Student: This site features a phenylalanine on a loop of the target, the guanine nucleotide exchange domain protein of Naegleria elongation factor EF1B beta/delta. The binder is a nanobody, and both chains are numbered sequentially.

Target: MAPKITKSQLILLVKPDLPDGPEDETAEQMNQRMDQHLADLEKRIRDISIEFLEWGEIRKEDFAFGLKVLRVVATIHDDSKVSLDKVTGLFYNEEEDEPVMEGVSSCEVEAWNKL

Starting nanobody: QVQLVESGGGLVQAGGSLRLSCAASGFTSGFLIMAWYRQAPGKEREWVAAIISGDRLKKYADSVKGRFTISRDNAKNTVYLQMNSLKPEDTAVYYCYVDRRGEYWGQGTQVTVSA

The predicted pose of the binder on its target:
Amino acid sequence: MAPKITKSQLILLVKPDLPDGPEDETAEQMNQRMDQHLADLEKRIRDISIEFLEWGEIRKEDFAFGLKVLRVVATIHDDSKVSLDKVTGLFYNEEEDEPVMEGVSSCEVEAWNKL
Amino acid sequence: QVQLVESGGGLVQAGGSLRLSCAASGFTSGFLIMAWYRQAPGKEREWVAAIISGDRLKKYADSVKGRFTISRDNAKNTVYLQMNSLKPEDTAVYYCYVDRRGEYWGQGTQVTVSA
Repeated sequence: MAPKITKSQLILLVKPDLPDGPEDETAEQMNQRMDQHLADLEKRIRDISIEFLEWGEIRKEDFAFGLKVLRVVATIHDDSKVSLDKVTGLFYNEEEDEPVMEGVSSCEVEAWNKL
Repeated sequence: QVQLVESGGGLVQAGGSLRLSCAASGFTSGFLIMAWYRQAPGKEREWVAAIISGDRLKKYADSVKGRFTISRDNAKNTVYLQMNSLKPEDTAVYYCYVDRRGEYWGQGTQVTVSA
């Protein structure tokens, strides 16, 4: 049996950078604006097409103080041009310590699993 | 390396005011959450106030609403807690908390409110 190309599953927490809302914004209005912000982020993530990278489930998760984050599942081929750092680099630049994707404050690896 | 330096604690009479400061260093970009927690003797640590991504996303524990104000100076990466109308029940060690690609805690500063 020939060696299989192995894959890894990444679980990423993509934390939003939600801009300030109006001064008279209600809690409900703020939650709706946050949900829309996260929906827009999910759409942009899904629009990224890179060979050897497949997006899985993307869902909103409660994080803290009513703030939500995106939990993003991705699958990569281990011996490809796509590495963990390339995937996280779509969201955040580790060398410059600054966001890459608009509307993102950080990207953290929750899990890395060989498949 | 991220470091949090708290200051401004001390002894004050009931009805008085104190301003706590927490200077965060080791960042080159912003933070997702900055918050204050407190822990009174024999009690669990509890949150007091938080700023979430942006100046207008501020939250307060019910026990301090109308008396405490959280604010920040983005140029200095410093968060403040203005404590007015202090009560003996506010006596606690106050901890600075930051979420910026991970959780960071300060060493705490003692606030003692005498009758």

Tutor: That is the target's Phe65, which meets the nanobody's CDR1, CDR2 and framework. All structures and binding effects here are computed estimates, untested by experiment.

Student: In CDR2, the backbone of Asp55 hydrogen-bonds to target Asp20, and Leu57 rests on target Met30. Does binding get worse or better with D55E and L57T?

Tutor: Better, by prediction, so this becomes the parent. The contacts don't explain why: both persist, Glu55 puts its negative charge near Asp20, and nanobody Lys59 leaves Phe65.

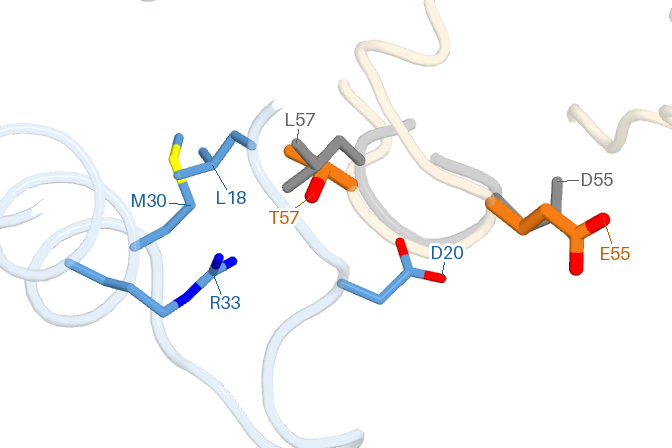
D55E and L57T near target Asp20 and Met30, with old side chains gray, new ones orange and target residues blue. In every panel, a dashed line is a polar contact in that particular model; only those that persist from model to model count as bonds in the text.

Student: Beside Glu55 and its bond to Asp20, nanobody Arg56 lies against Asp20 and hydrogen-bonds to it and to target Gly21. Characterise the outcome of E55D with R56W.

Tutor: Greatly impaired binding is predicted. No reliable pose emerges, so the contacts offer no explanation.

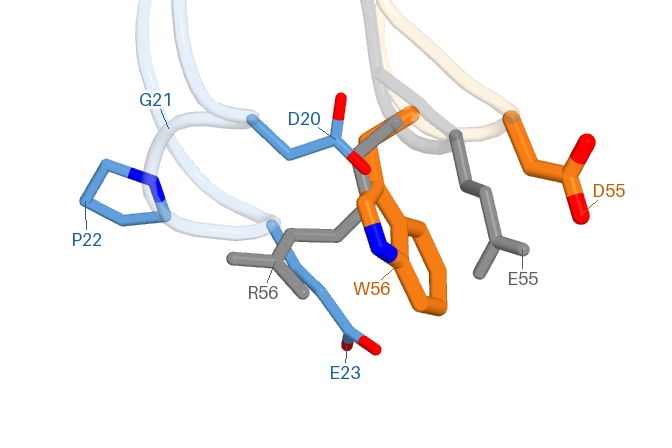
E55D and R56W by target Asp20, Gly21, Pro22 and Glu23.

Student: Before I order R56W alone, replacing that same arginine, does it hurt binding?

Tutor: Yes, predicted binding suffers. Tryptophan lies against target Asp20 and Glu23 but loses the hydrogen bonds to Asp20 and Gly21. Its bulk may keep the two loops from meeting properly.

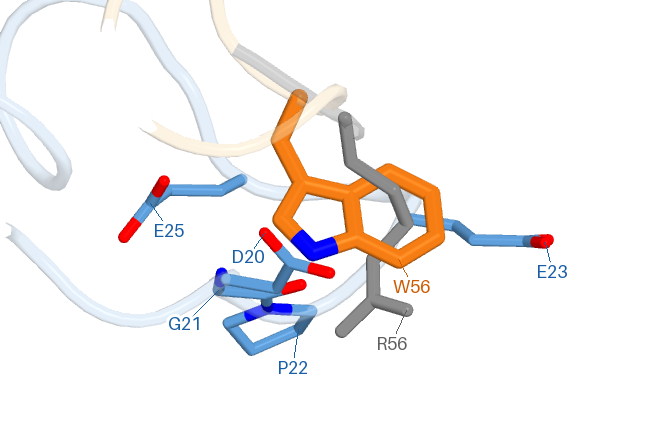
R56W by target Asp20, Gly21 and Glu23.

Student: How would E55D alone change the interaction, given that Glu55 bonds through its backbone?

Tutor: It is expected to change little, and the parent stays. Aspartate keeps both the bond and the like charge near Asp20. This suggests L57T supplied the earlier gain.

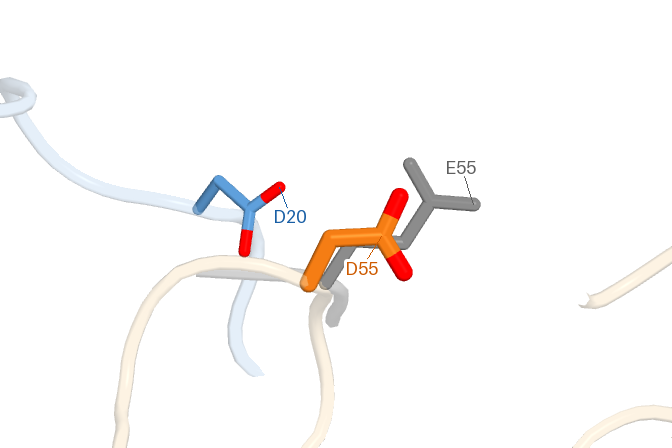
E55D beside target Asp20.

Student: Ile33 in CDR1 touches target Phe63, Phe65 and Leu67, while Ser53 in CDR2 hydrogen-bonds to the backbone of target Leu18. Do I33F and S53A make a weaker or stronger partner?

Tutor: Stronger in the model, and both carry forward. Phe33 also reaches target Ala64, and nanobody Leu32 gains target Pro16. Ala53 touches Leu18 without the bond. The ring plausibly fills the hydrophobic patch better, though the two changes arrive together.

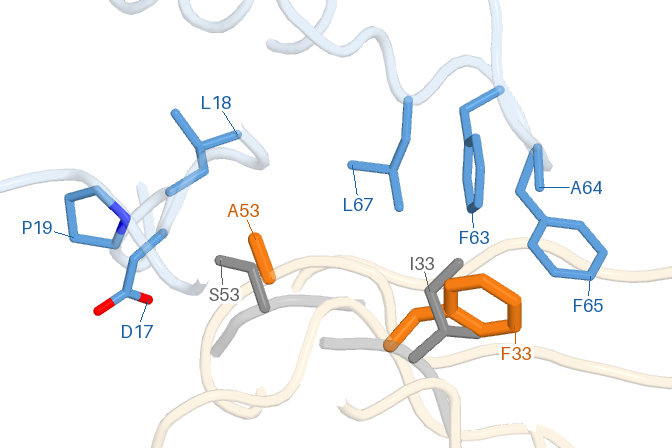
I33F and S53A with target Leu18, Phe63, Ala64, Phe65 and Leu67.

Student: In this parent, Arg56 also forms a salt bridge with Asp20 and touches Glu23. Is binding worse or better with R56Y?

Tutor: Better, the prediction says, making this the parent. Tyrosine gives up the salt bridge and the Gly21 bond, but keeps the backbone bond to Asp20 and lies along target Asp20, Pro22 and Glu23. Nanobody Thr57 gains hydrogen bonds to Asp20 too. A single ring seems to let the loops settle together where tryptophan does not.

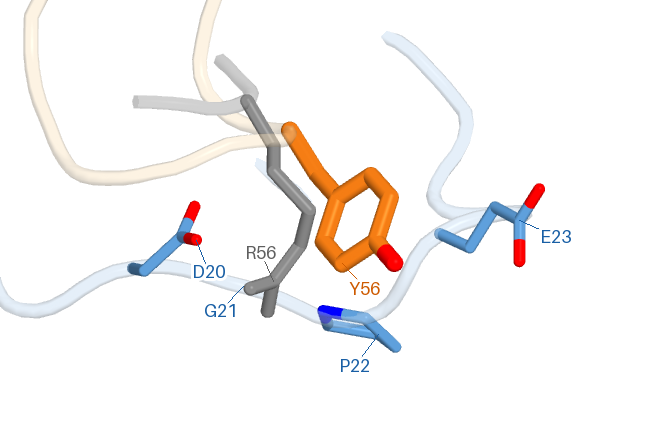
R56Y along target Asp20, Pro22 and Glu23.

Student: Nanobody Ala53 now rests on Asp20. Characterise the outcome of A53S.

Tutor: Essentially unchanged binding is predicted, so alanine stays. Serine hydrogen-bonds to the backbones of target Leu18 and Asp20, perhaps merely replacing bonds to water. That points to Phe33 as the likelier source of the gain from I33F and S53A.

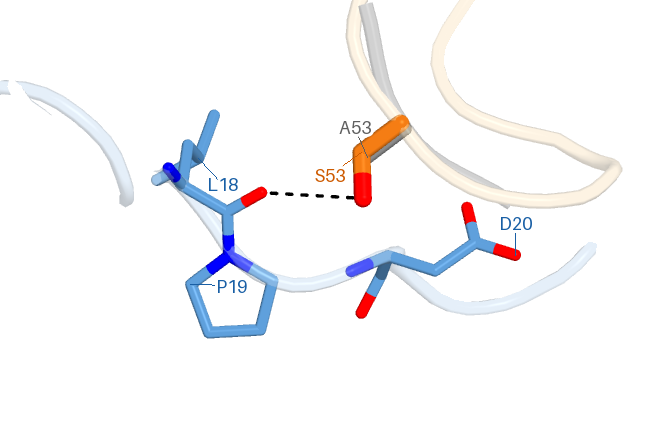
A53S near target Leu18, Pro19 and Asp20.

Student: Ala50 in CDR2 touches Phe65. Arg101 in CDR3 lies on target Tyr92 and Ser106 and pairs with target Glu94. Before I order A50W with R101E, do they hurt?

Tutor: Yes, predicted binding suffers badly, with no dependable pose. Tryptophan may crowd Phe65, and glutamate would face an acidic patch. Either could be responsible.

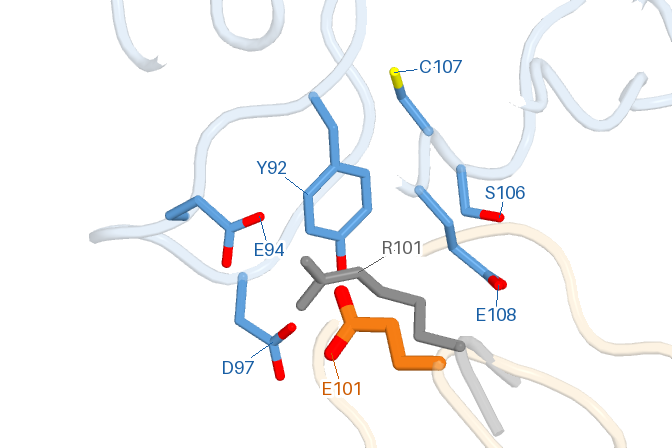
R101E, laid onto the parent's pose, near target Tyr92, Glu94 and Asp97.

Student: Tyr56 lies along the Asp20 loop, and Gly102 in CDR3 only grazes target Glu108. How would Y56Q with G102T change the interaction?

Tutor: They are predicted to weaken it greatly, leaving no trustworthy pose. Losing the ring could cost packing, or branched threonine could distort CDR3.

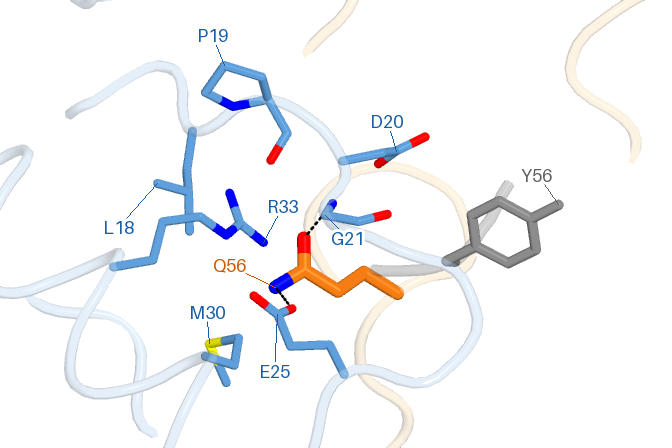
Y56Q with target Asp20, Gly21 and Glu25.

Student: Gly30 in CDR1 just brushes target Pro99, Ser105 and Ser106. Is G30Q a weaker or stronger partner?

Tutor: Much weaker, by prediction. Glutamine only skims Pro99, while nanobody Ala53 leaves Asp20 and Arg100 loses its bond to the backbone of target Asp97. Glycine may permit a loop shape or close approach that glutamine prevents.

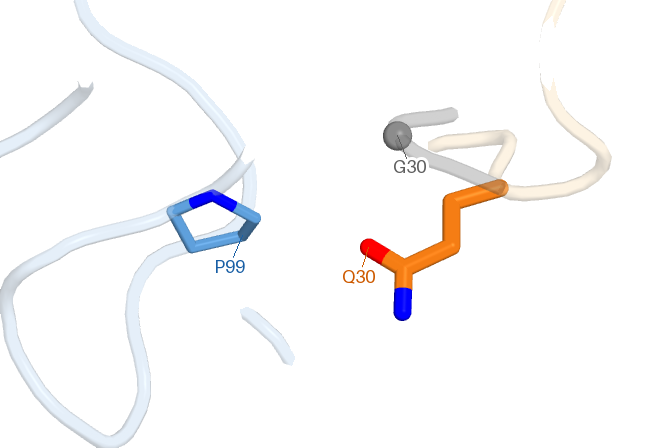
G30Q near target Pro99, with the parent laid onto the variant's pose.

Student: Nanobody Phe33 covers the patch from Phe63 to Leu67, and Ala53 touches Asp20. Does binding get worse or better with F33I and A53R?

Tutor: Far worse in the model. Arg53 forms a salt bridge with target Asp17, but Ile33 misses Ala64, and nanobody Leu32 loses Pro16 and Phe63. Poorer hydrophobic packing probably contributes, and arginine's bulk may too.

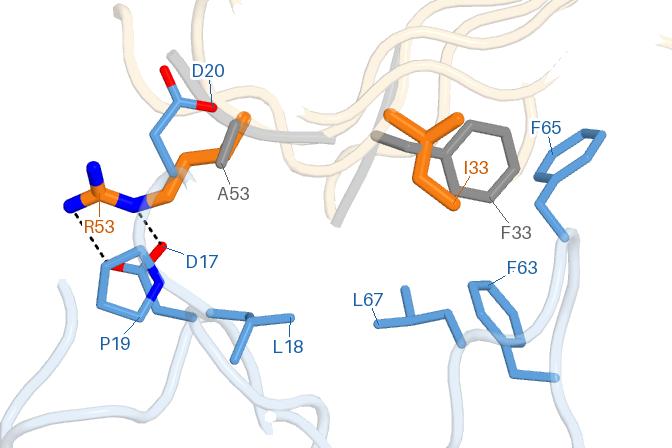
F33I and A53R with target Asp17, Asp20, Phe63, Phe65 and Leu67.

Student: Arg100 in CDR3 hydrogen-bonds to target Tyr92 and forms a salt bridge with Asp97. Characterise the outcome of R100Y together with Y56F, on the Asp20 loop.

Tutor: Severely impaired binding is expected. Phe56 keeps tyrosine's contacts, whereas Tyr100 has only a hydrogen bond to Asp97. Losing the arginine is the likelier cause, though it isn't isolated.

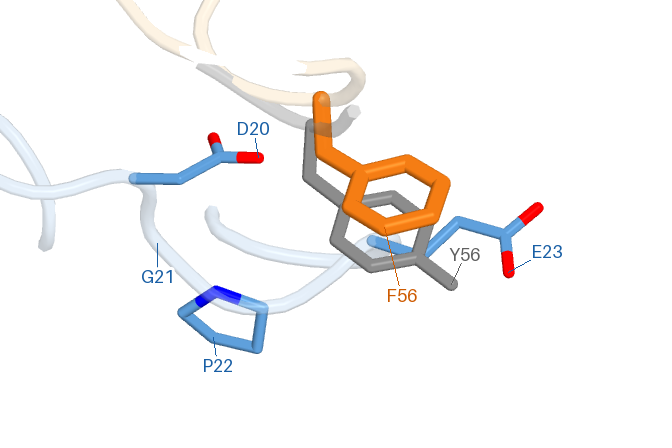
Y56F along target Asp20, Pro22 and Glu23.

Student: Ile52 in CDR2 shares target Leu67 with Phe33. Before I order F33L with I52L, do they hurt?

Tutor: Yes, predicted binding falls steeply. Leu52 still meets Leu67, but Leu33 loses Phe63 and Ala64, and nanobody Tyr56 slips off Pro22. Leucine may cover too little of the patch, although I52L could share the blame.

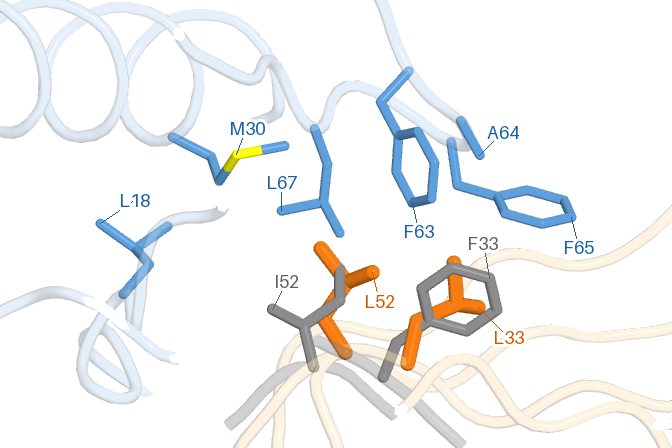
F33L and I52L with target Phe63, Ala64, Phe65 and Leu67.

Student: Nanobody Thr57 hydrogen-bonds to target Asp20, Gly21 and Arg33 and touches Met30. How would T57S, with F33W on the hydrophobic patch, change the interaction?

Tutor: They would weaken it sharply, the model suggests. Ser57 keeps the bonds but loses Met30. Trp33 extends to target Lys15, Pro16 and Val69, while nanobody Leu32 loses Lys15, Pro16 and Phe63. The larger ring seems to displace its neighbour, and threonine's missing methyl may also matter.

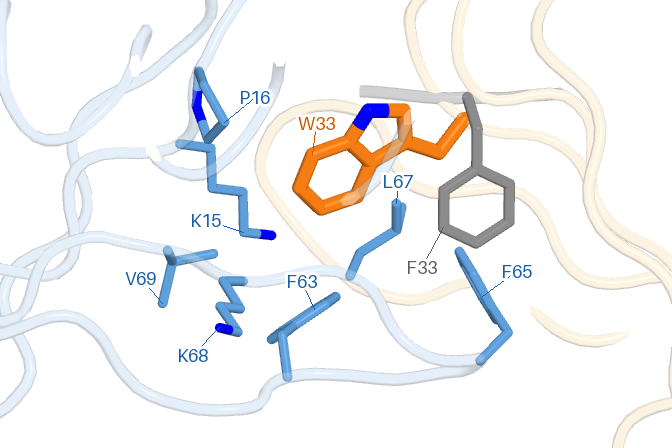
F33W among target Lys15, Pro16, Phe63, Phe65, Leu67 and Val69.

Student: Nanobody Glu55 bonds to Asp20 through its backbone, and Arg101 pairs with Glu94. Do E55R and R101S make a weaker or stronger partner?

Tutor: A far weaker one is predicted, without a credible pose. Serine cannot form the salt bridge and offers Tyr92 little surface, but the part played by Arg55 is unknown.

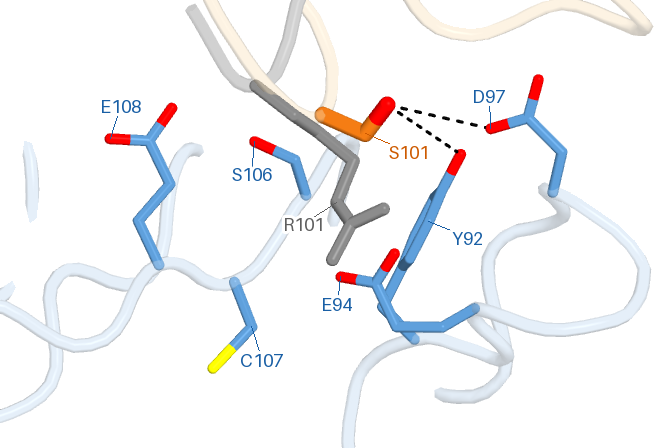
R101S near target Tyr92, Glu94 and Ser106.

Student: Phe31 in CDR1 hardly meets target Ser105, while Phe33 sits on the patch around Phe65. Is binding worse or better with F31L and F33D?

Tutor: Far worse, by prediction, and no pose is convincing. Burying aspartate among hydrophobic side chains should be costly, though F31L may contribute.

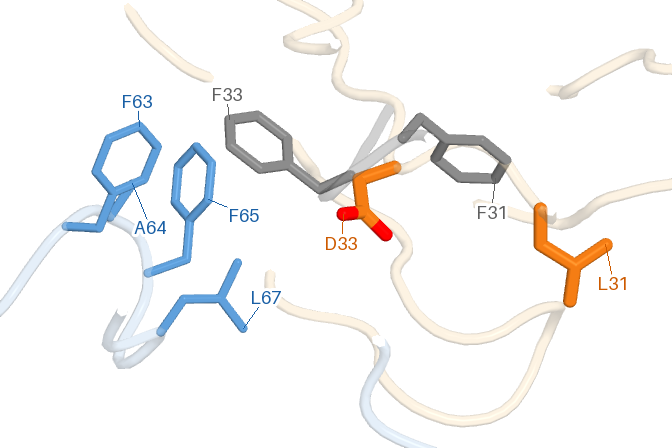
F31L and F33D, laid onto the parent's pose, with target Phe63, Phe65 and Leu67.

Student: Which design comes out best overall?

Tutor: The one carrying I33F, S53A, D55E, R56Y and L57T. It is predicted to bind far better than the start, with moderate confidence in the modelled interface.

Final nanobody: QVQLVESGGGLVQAGGSLRLSCAASGFTSGFLFMAWYRQAPGKEREWVAAIIAGEYTKKYADSVKGRFTISRDNAKNTVYLQMNSLKPEDTAVYYCYVDRRGEYWGQGTQVTVSA

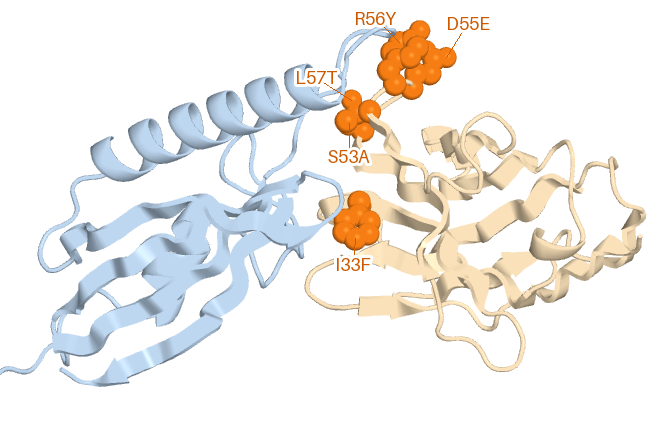
The whole final complex, with the target pale blue, the binder pale orange and side chains that differ from the start as orange spheres.

Student: What does this target want from a binder?

Tutor: The predictions favor hydrophobic cover for its Phe63, Phe65 and Leu67, supplied by nanobody Leu32, Phe33, Trp47, Ala50 and Ile52. Phenylalanine looks the right size at 33, although every replacement comes with another change.

Along the target's Asp20 loop, they favor tyrosine at nanobody position 56, and threonine at 57, which combines hydrogen bonds with packing on Met30. Position 53 accepts alanine or serine, and 55 either acid. In CDR3, they support keeping Arg100 and Arg101 opposite target Asp97 and Glu94, while Asp99 pairs with target Lys15.

They argue most directly against tryptophan at nanobody position 56 and glutamine in place of Gly30. Paired changes also caution against charge at 33, bulk at 50 or 53, and removing either CDR3 arginine.